A phenylalanine flanked by aliphatic side chains and bordered by aspartates and glutamates marks the helical site considered here, on an Hpt domain-containing protein from Rhodobacterales. The binder is a nanobody. All structures and changes in binding are computed rather than measured, and reflect how favorably each variant's modelled interface is rated.

Target sequence: MINWNKADELREDIGVDDFGEIVEVFLQEVEEELATLTDKPVAELPASMHFLKGSALNLGFEDFAEKCRQGERAANQIEISALLSCYNASKKQFLEKYQLD

Starting nanobody: EVQLVESGGGVVQPGGSLRLSCAASGFGFRILIQYWYRQAAGIERELIARISRYGILTYVDSVKGRFTISRDNSENTMYLQMNSLRAEDTGLYYCAKIIFNRPDPTVDLIWGQGTLVTVSS

This is the structural model for those sequences.
């Protein structure tokens, strides 16, 4: 689920001409962090989940943000494949909505 | 907290040149898009130059060929080289930057306080 009101608020704040470039930065930051998760000890995962949650909420990725929040609270229960699947589904919907794919 | 520090404004004769600088101070951020705006007395603030994250440059027609925006990302500093200055270039010049903050990720538009450019006969 995506909070389209939150995404539209970001788009209005930045300006439509610059929105795509900013989205690209958020997606790059999220994907870089996601790529590090398998190489981290469990003690470091809550910080990663906190960062991912915050980035997700800026784009309105509510389902992904909720999975990150759960992982922040219970890092030993994180299922990385489920996290990636949720992210990729959210990314696809978001890019299609704003014609950024 | 991120702050923008502008410099390089002043008084110059028509046909002269000035170089403006805008440095971002602080830590925990990345600079994404950078802008120069200007505001003459009684007029709405006008975008005059823009540099994207990838270095793509955009100028308003009235400054094309006379003004050059550039950056030095290692120092978080942006420049505006202003050549062939005219009386209508007089105004308050603002830098603005879109930044990505860490560790609490947000995107913010940050403004400088402005630097005055006076082109006087």
């Amino acid at each position: 689920m995506i909070n389209w009101n939150k995404a539209d608020e970001l788009r209005e704040d930045i300006g439509v001409d610059d929105f795509g470039e900013i989205v690209e930065v958020f997606l790059q930051e999220v994907e870089e962090e996601l790529a590090t998760l398998t190489d981290k000890p469990v003690a470091e995962l809550p910080a990663s989940m906190h960062f991912l949650k915050g980035s997700a909420l800026n784009l309105g990725f509510e389902d992904f943000a909720e999975k990150c929040r759960q992982g922040e609270r219970a890092a030993n229960q994180i299922e990385i494949s489920a996290l990636l699947s949720c992210y990729n589904a959210s990314k696809k919907q978001f890019l299609e909505k704003y014609q950024l794919d | 907290e991120v702050q923008l520090v502008e410099s390089g404004g002043g008084v110059v004769q028509p046909g002269g040149s000035l170089r403006l600088s805008c440095a971002a101070s602080g830590f925990g951020f990345r600079i994404l898009i950078q802008y120069w705006y200007r505001q003459a007395a009684g007029i709405e603030r006008e975008l005059i130059a823009r540099i994207s994250r990838y270095g793509i440059l955009t100028y308003v027609d009235s400054v094309k060929g006379r003004f050059t925006i550039s950056r030095d990302n290692s120092e978080n500093t942006m420049y505006l080289q202003m050549n062939s200055l005219r009386a209508e270039d007089t105004g308050l010049y603002y830098c603005a930057k879109i930044i990505f903050n860490r560790p609490d990720p947000t995107v913010d538009l940050i403004w400088g306080q402005g630097t005055l450019v006076t082109v006087s006969s």

Residues are numbered sequentially along each chain, without an antibody numbering scheme. Each mutant is made from and compared with the template, meaning the best design so far, which is initially the starting nanobody.

The mutant combining Y35N in CDR1 with P105Q in CDR3 has much lower predicted affinity. In the template, Tyr35 hydrogen-bonds to target Asp18, while Pro105 rests against target Phe51, Gly54 and Ser55 and makes a backbone hydrogen bond to Asn58. The mutant cannot be placed reliably on the target, so its contacts are unknown, and neither mutation can be singled out.

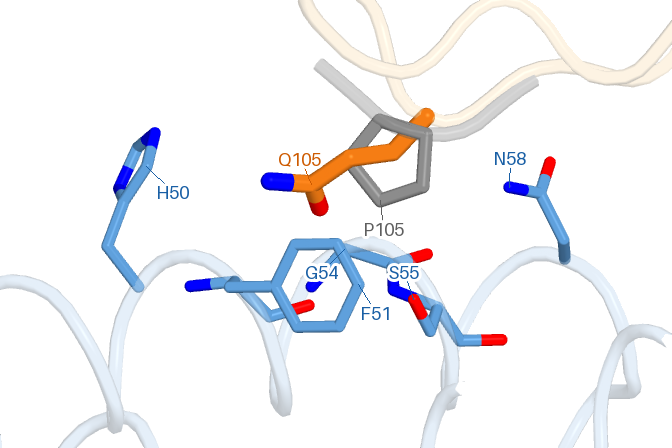
P105Q near target His50, Phe51, Gly54, Ser55 and Asn58, with the old side chain gray, the new one orange and target residues blue. These views use one predicted model apiece and draw its polar contacts as dashes; the text goes by what most predictions agree on, which may be fewer bonds.

Predicted affinity is lower with I33R in CDR1 and F100M in CDR3. Binder Ile33 originally lies against target Asp18, Glu21 and Ile22, and binder Phe100 against Val25, Phe26, Glu29 and Phe51. Methionine gives up a flat ring and arginine adds length and charge, but no dependable structure emerges to show which matters.

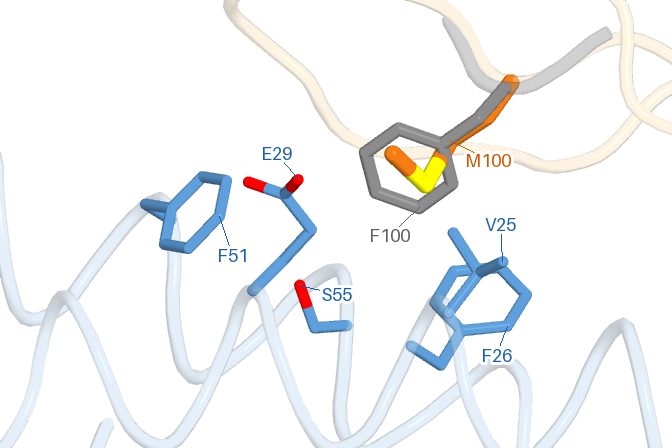
F100M among target Val25, Phe26, Glu29, Phe51 and Ser55.

F100Y alone gives much higher predicted affinity, and this mutant becomes the template. Tyr100 keeps the ring's packing against target Val25, Phe26 and Glu29, though not Phe51. Elsewhere, binder Arg53 gains a salt bridge to target Glu24, while binder Ile33 leaves Ile22, Tyr54 stops packing against Glu24, and Asp104 loses its hydrogen bond to target His50. A hydroxyl may suit the polar edge of this hydrophobic patch, but the contacts do not readily explain so large a gain.

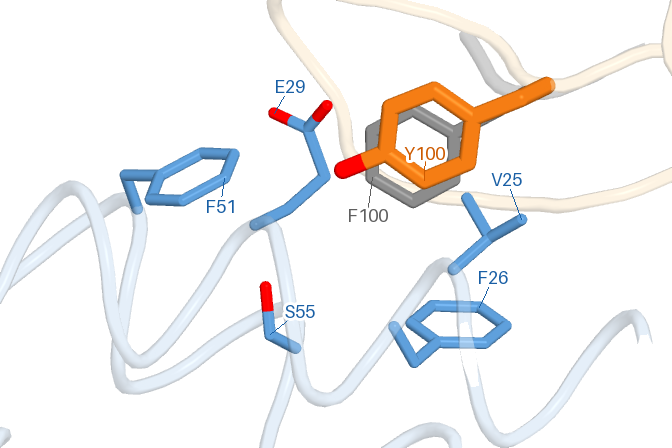
F100Y with target Val25, Phe26, Glu29, Phe51 and Ser55.

Pairing I33M in CDR1 with I98L in CDR3 makes predicted affinity far lower. The template's Ile33 touches target Asp18 and Glu21, and its Ile98 meets target Ile14 and Ile22. The mutant's position on the target is uncertain. Both replacements remain hydrophobic, which suggests that the β-branched shape of isoleucine matters at one position or both.

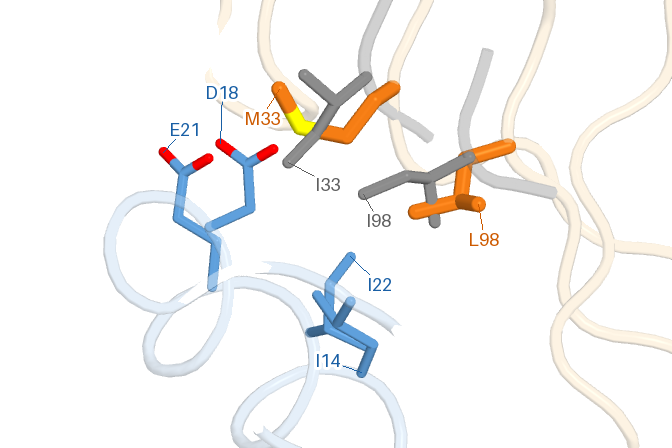
I33M and I98L beside target Ile14, Asp18, Glu21 and Ile22.

With R50D and Y54R, both in CDR2, predicted affinity is much lower. Binder Arg50 had formed salt bridges with target Asp18 and Glu21, and binder Tyr54 a hydrogen bond with Glu24. No reliable binding mode is found. Repulsion between the new aspartate and the two target carboxylates is a plausible cause, although Y54R may also contribute.

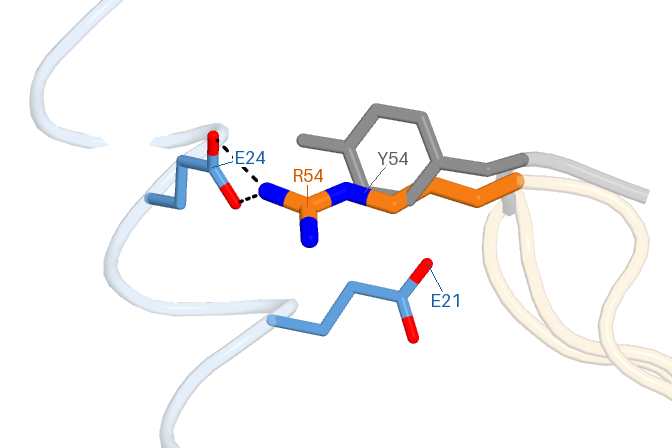
Y54R next to target Glu21 and Glu24.

The CDR3 mutation I98Y lowers predicted affinity. Tyrosine contacts the same target residues as isoleucine, Ile14 and Ile22. Binder Tyr54 even regains packing against target Glu24, and binder Arg102 adds a salt bridge to Glu33. The contacts therefore leave the decline unexplained; perhaps a bulky, polar-tipped ring fits this aliphatic surface less well.

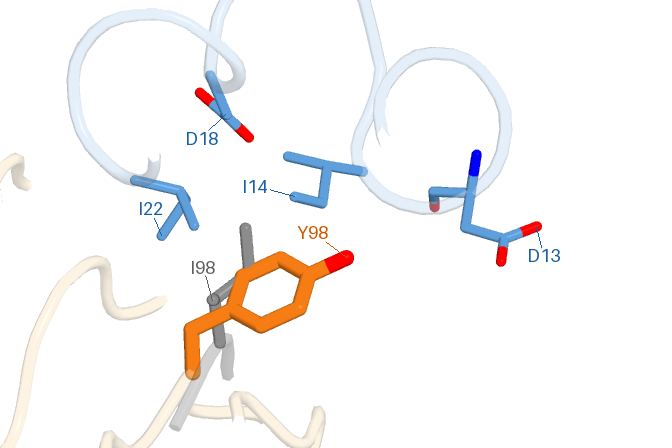
I98Y with target Asp13, Ile14, Asp18 and Ile22.

For I33N in CDR1, predicted affinity is far lower. Asparagine replaces packing against target Asp18 and Glu21 with hydrogen bonds to both, while binder Arg53 loses its backbone hydrogen bond and packing with Glu21. Polar groups must shed water to pair, so the new bonds may return too little to offset the lost contacts.

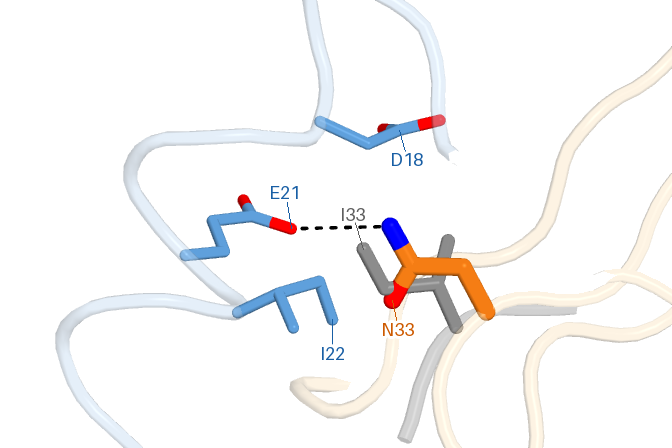
I33N facing target Asp18, Glu21 and Ile22.

R53Y and Y54W together in CDR2 yield much lower predicted affinity. Tyr53 retains the arginine's contacts with target Glu21 and Val25 but lacks its salt bridge to Glu24 and hydrogen bond to Gln28. Trp54 trades the hydrogen bond to Glu24 for packing against Glu21 and Glu24 and a backbone hydrogen bond to Glu21. CDR3 contacts shift as well. Aromatic bulk appears a poor substitute for charged and polar partners along this acidic stretch, though the two effects cannot be separated.

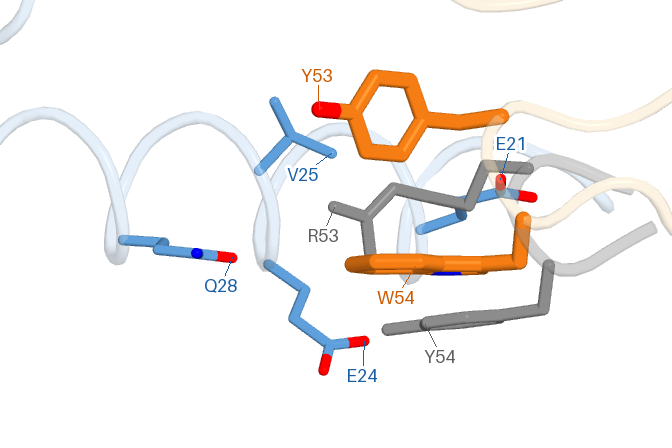
R53Y and Y54W alongside target Glu21, Glu24, Val25 and Gln28.

The CDR3 mutant carrying P105K and V107Y is far lower in predicted affinity. In the template, Pro105 covers target Phe51, Gly54 and Ser55, and Val107 sits against target Ile14, Ile22 and Phe26. The modelled complex is too uncertain to interpret. Both side chains grow and proline's backbone restraint disappears, so crowding or a looser loop could be responsible.

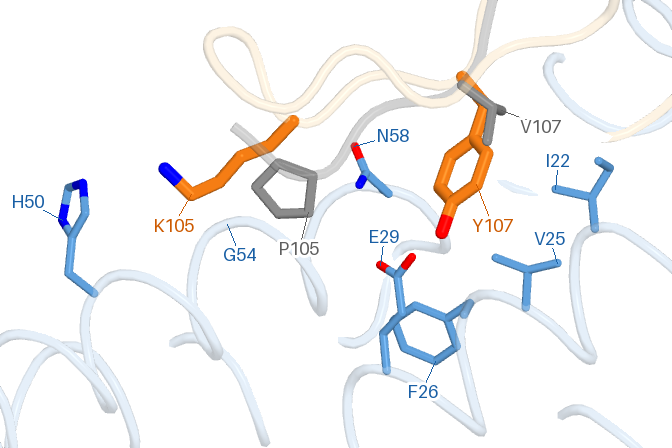
V107Y and P105K with target Ile22, Val25, Phe26, Glu29, His50, Gly54 and Asn58.

When V107Y is combined with R30Q in CDR1, predicted affinity is much lower. Gln30 only grazes target Glu29, where arginine made a salt bridge. Tyr107 keeps target Ile14 and Phe26, reaches Leu10 and hydrogen-bonds to Asp13, but leaves Ile22. Binder Arg53 also loses its salt bridge to target Glu24. Lost charge pairing, excess bulk at position 107 or both may outweigh the added contacts.

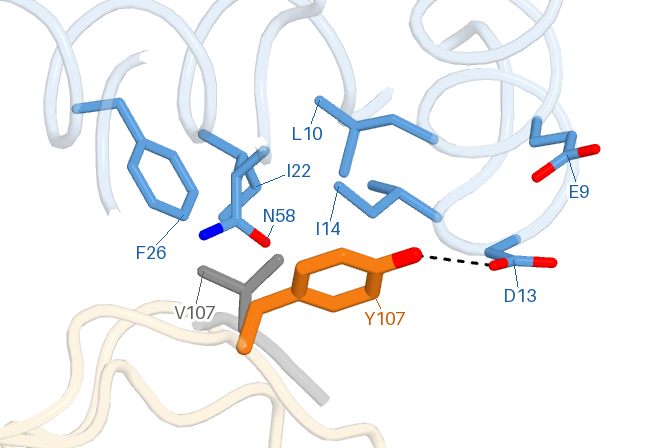
V107Y amid target Glu9, Leu10, Asp13, Ile14, Ile22, Phe26 and Asn58.

Much lower predicted affinity is the result of S52G in CDR2 with Y100V in CDR3. Binder position 52 has only marginal contact with target Glu21 before and after. Val100 still meets target Phe26 but no longer Val25 or Glu29, and binder Ile98 and Val107 both withdraw from target Ile22. Loss of the ring is a likely explanation, although glycine could also loosen CDR2.

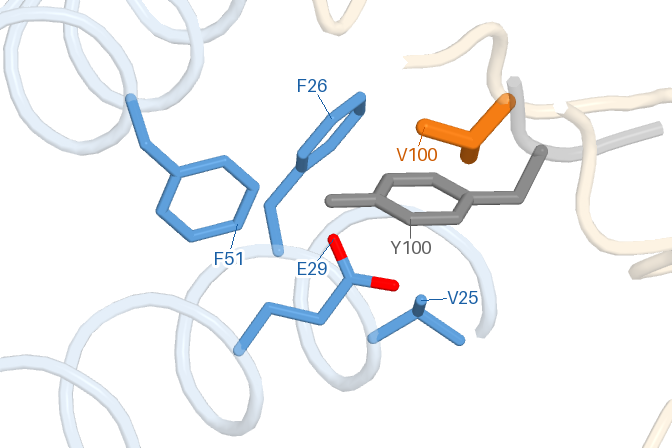
Y100V near target Val25, Phe26, Glu29 and Phe51.

R53I in CDR2 and P105A in CDR3 leave predicted affinity far lower. Ile53 holds on to target Glu21 but gives up the arginine's interactions with Glu24, Val25 and Gln28. Ala105 preserves the proline's contacts except that with target Gly54. The visible loss is greater at position 53, yet a more flexible CDR3 may share the cost.

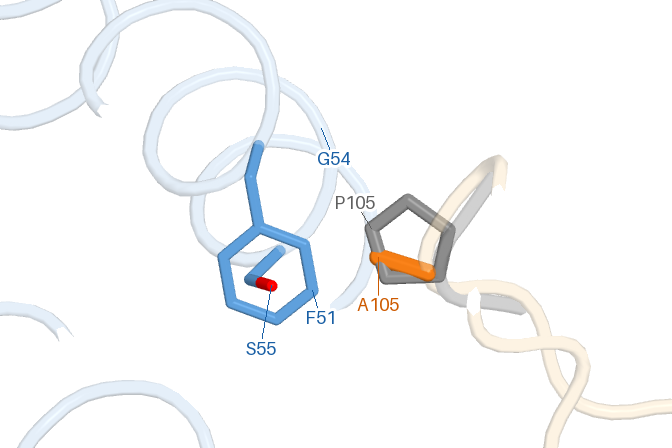
P105A against target Phe51, Gly54 and Ser55.

With the adjacent CDR3 mutations T106S and V107A, predicted affinity is higher, and both join F100Y in the template. Binder residue 106 remains at the fringe of target Phe26 and Asn58. Ala107 keeps Phe26 while releasing target Ile14 and Ile22. Meanwhile, binder Ile98 gains packing against target Asp18, and binder Arg102 a salt bridge to Glu33. Smaller side chains may let the loop settle more favorably, but neither mutation is tested alone.

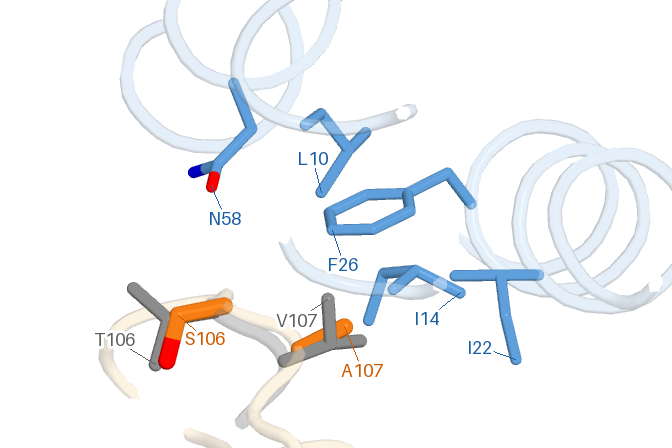
V107A and T106S with target Leu10, Ile14, Ile22, Phe26 and Asn58.

Introducing R102V and D108F into CDR3 results in much lower predicted affinity. Binder Arg102 had bridged target Glu29 and Glu33 and lain against Phe51, whereas valine makes no persistent contact. Binder Asp108 scarcely reached target Ile14, and phenylalanine finds no stable partner. The missing salt bridges offer the simplest interpretation, without excluding an effect of D108F.

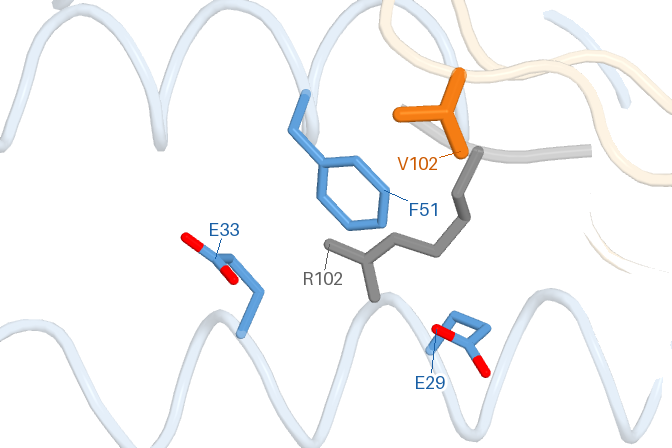
R102V beside target Glu29, Glu33 and Phe51.

I33N, now made in CDR1 of the updated template, gives lower predicted affinity. As before, packing against target Asp18 and Glu21 gives way to hydrogen bonds, and binder Arg53 loses its hold on Glu21. The same pattern in two backgrounds supports a preference for isoleucine's nonpolar packing here, despite the acidic neighbors.

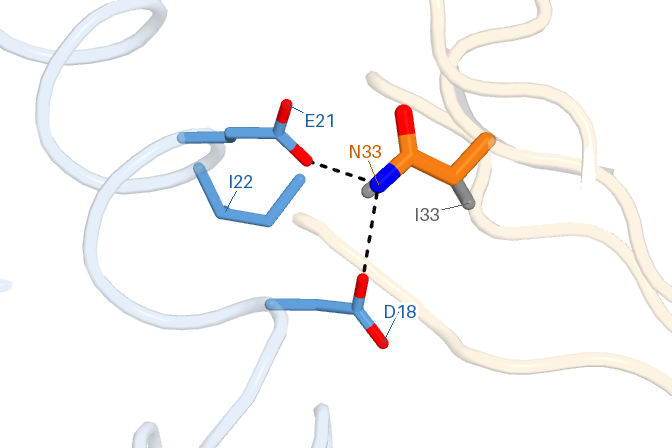
I33N with target Asp18, Glu21 and Ile22.

The CDR1 mutant Y35K shows higher predicted affinity and becomes the template. Binder Tyr35 had hydrogen-bonded to and packed against target Asp18; lysine forms a salt bridge with it instead. A positive charge probably complements this carboxylate, which binder Arg50 also engages, better than a neutral hydroxyl does.

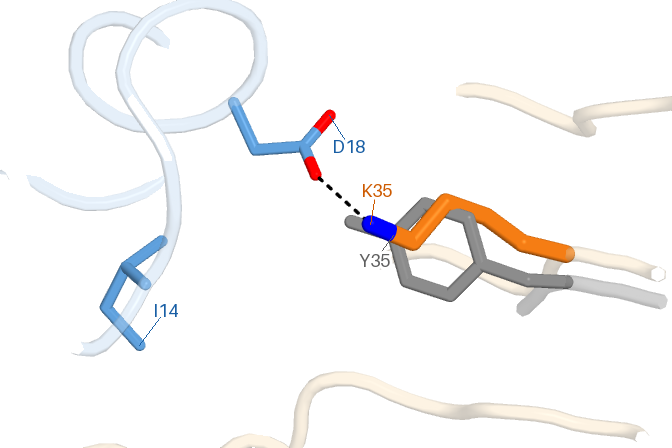
Y35K near target Ile14 and Asp18.

The best design overall carries Y35K, F100Y, T106S and V107A. Its predicted affinity is much higher than that of the starting nanobody, and its interface is modelled with confidence.

Final nanobody: EVQLVESGGGVVQPGGSLRLSCAASGFGFRILIQKWYRQAAGIERELIARISRYGILTYVDSVKGRFTISRDNSENTMYLQMNSLRAEDTGLYYCAKIIYNRPDPSADLIWGQGTLVTVSS

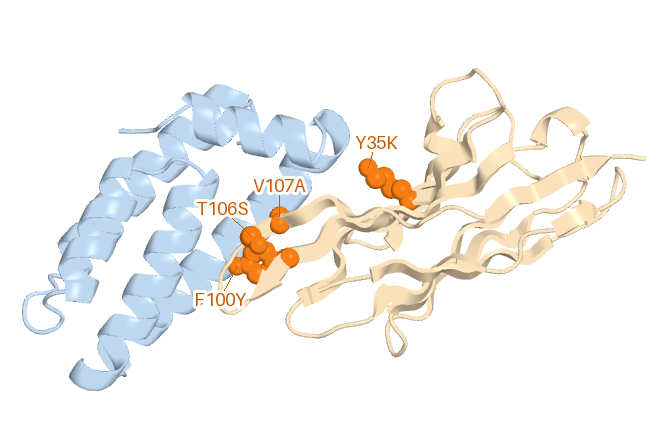
The final complex, with the target pale blue, the binder pale orange and side chains that differ from the start as orange spheres.

Against this target, the predictions favor positive charges arranged around a closely fitted hydrophobic center. On the binder, Lys35 and Arg50 pair with target Asp18, Arg50 also with Glu21, Arg53 with Glu24, Arg30 with Glu29, and Arg102 with Glu29 and Glu33, while Tyr54 adds a hydrogen bond to Glu24. At the center, binder position 100 does best with tyrosine over target Val25 and Phe26, supported by the binder's aliphatic Leu32, Ile33 and Ile98. Compact residues suit binder positions 105 to 107, with proline against target Gly54 and alanine against Phe26.

The predictions disfavor asparagine at binder position 33 and tyrosine at 98, even though both bring new contacts. Less certainly, because the evidence comes from paired mutations, they argue against removing or reversing the charge of the interface arginines, losing the ring at 100, replacing Pro105 or placing a bulky side chain at 107.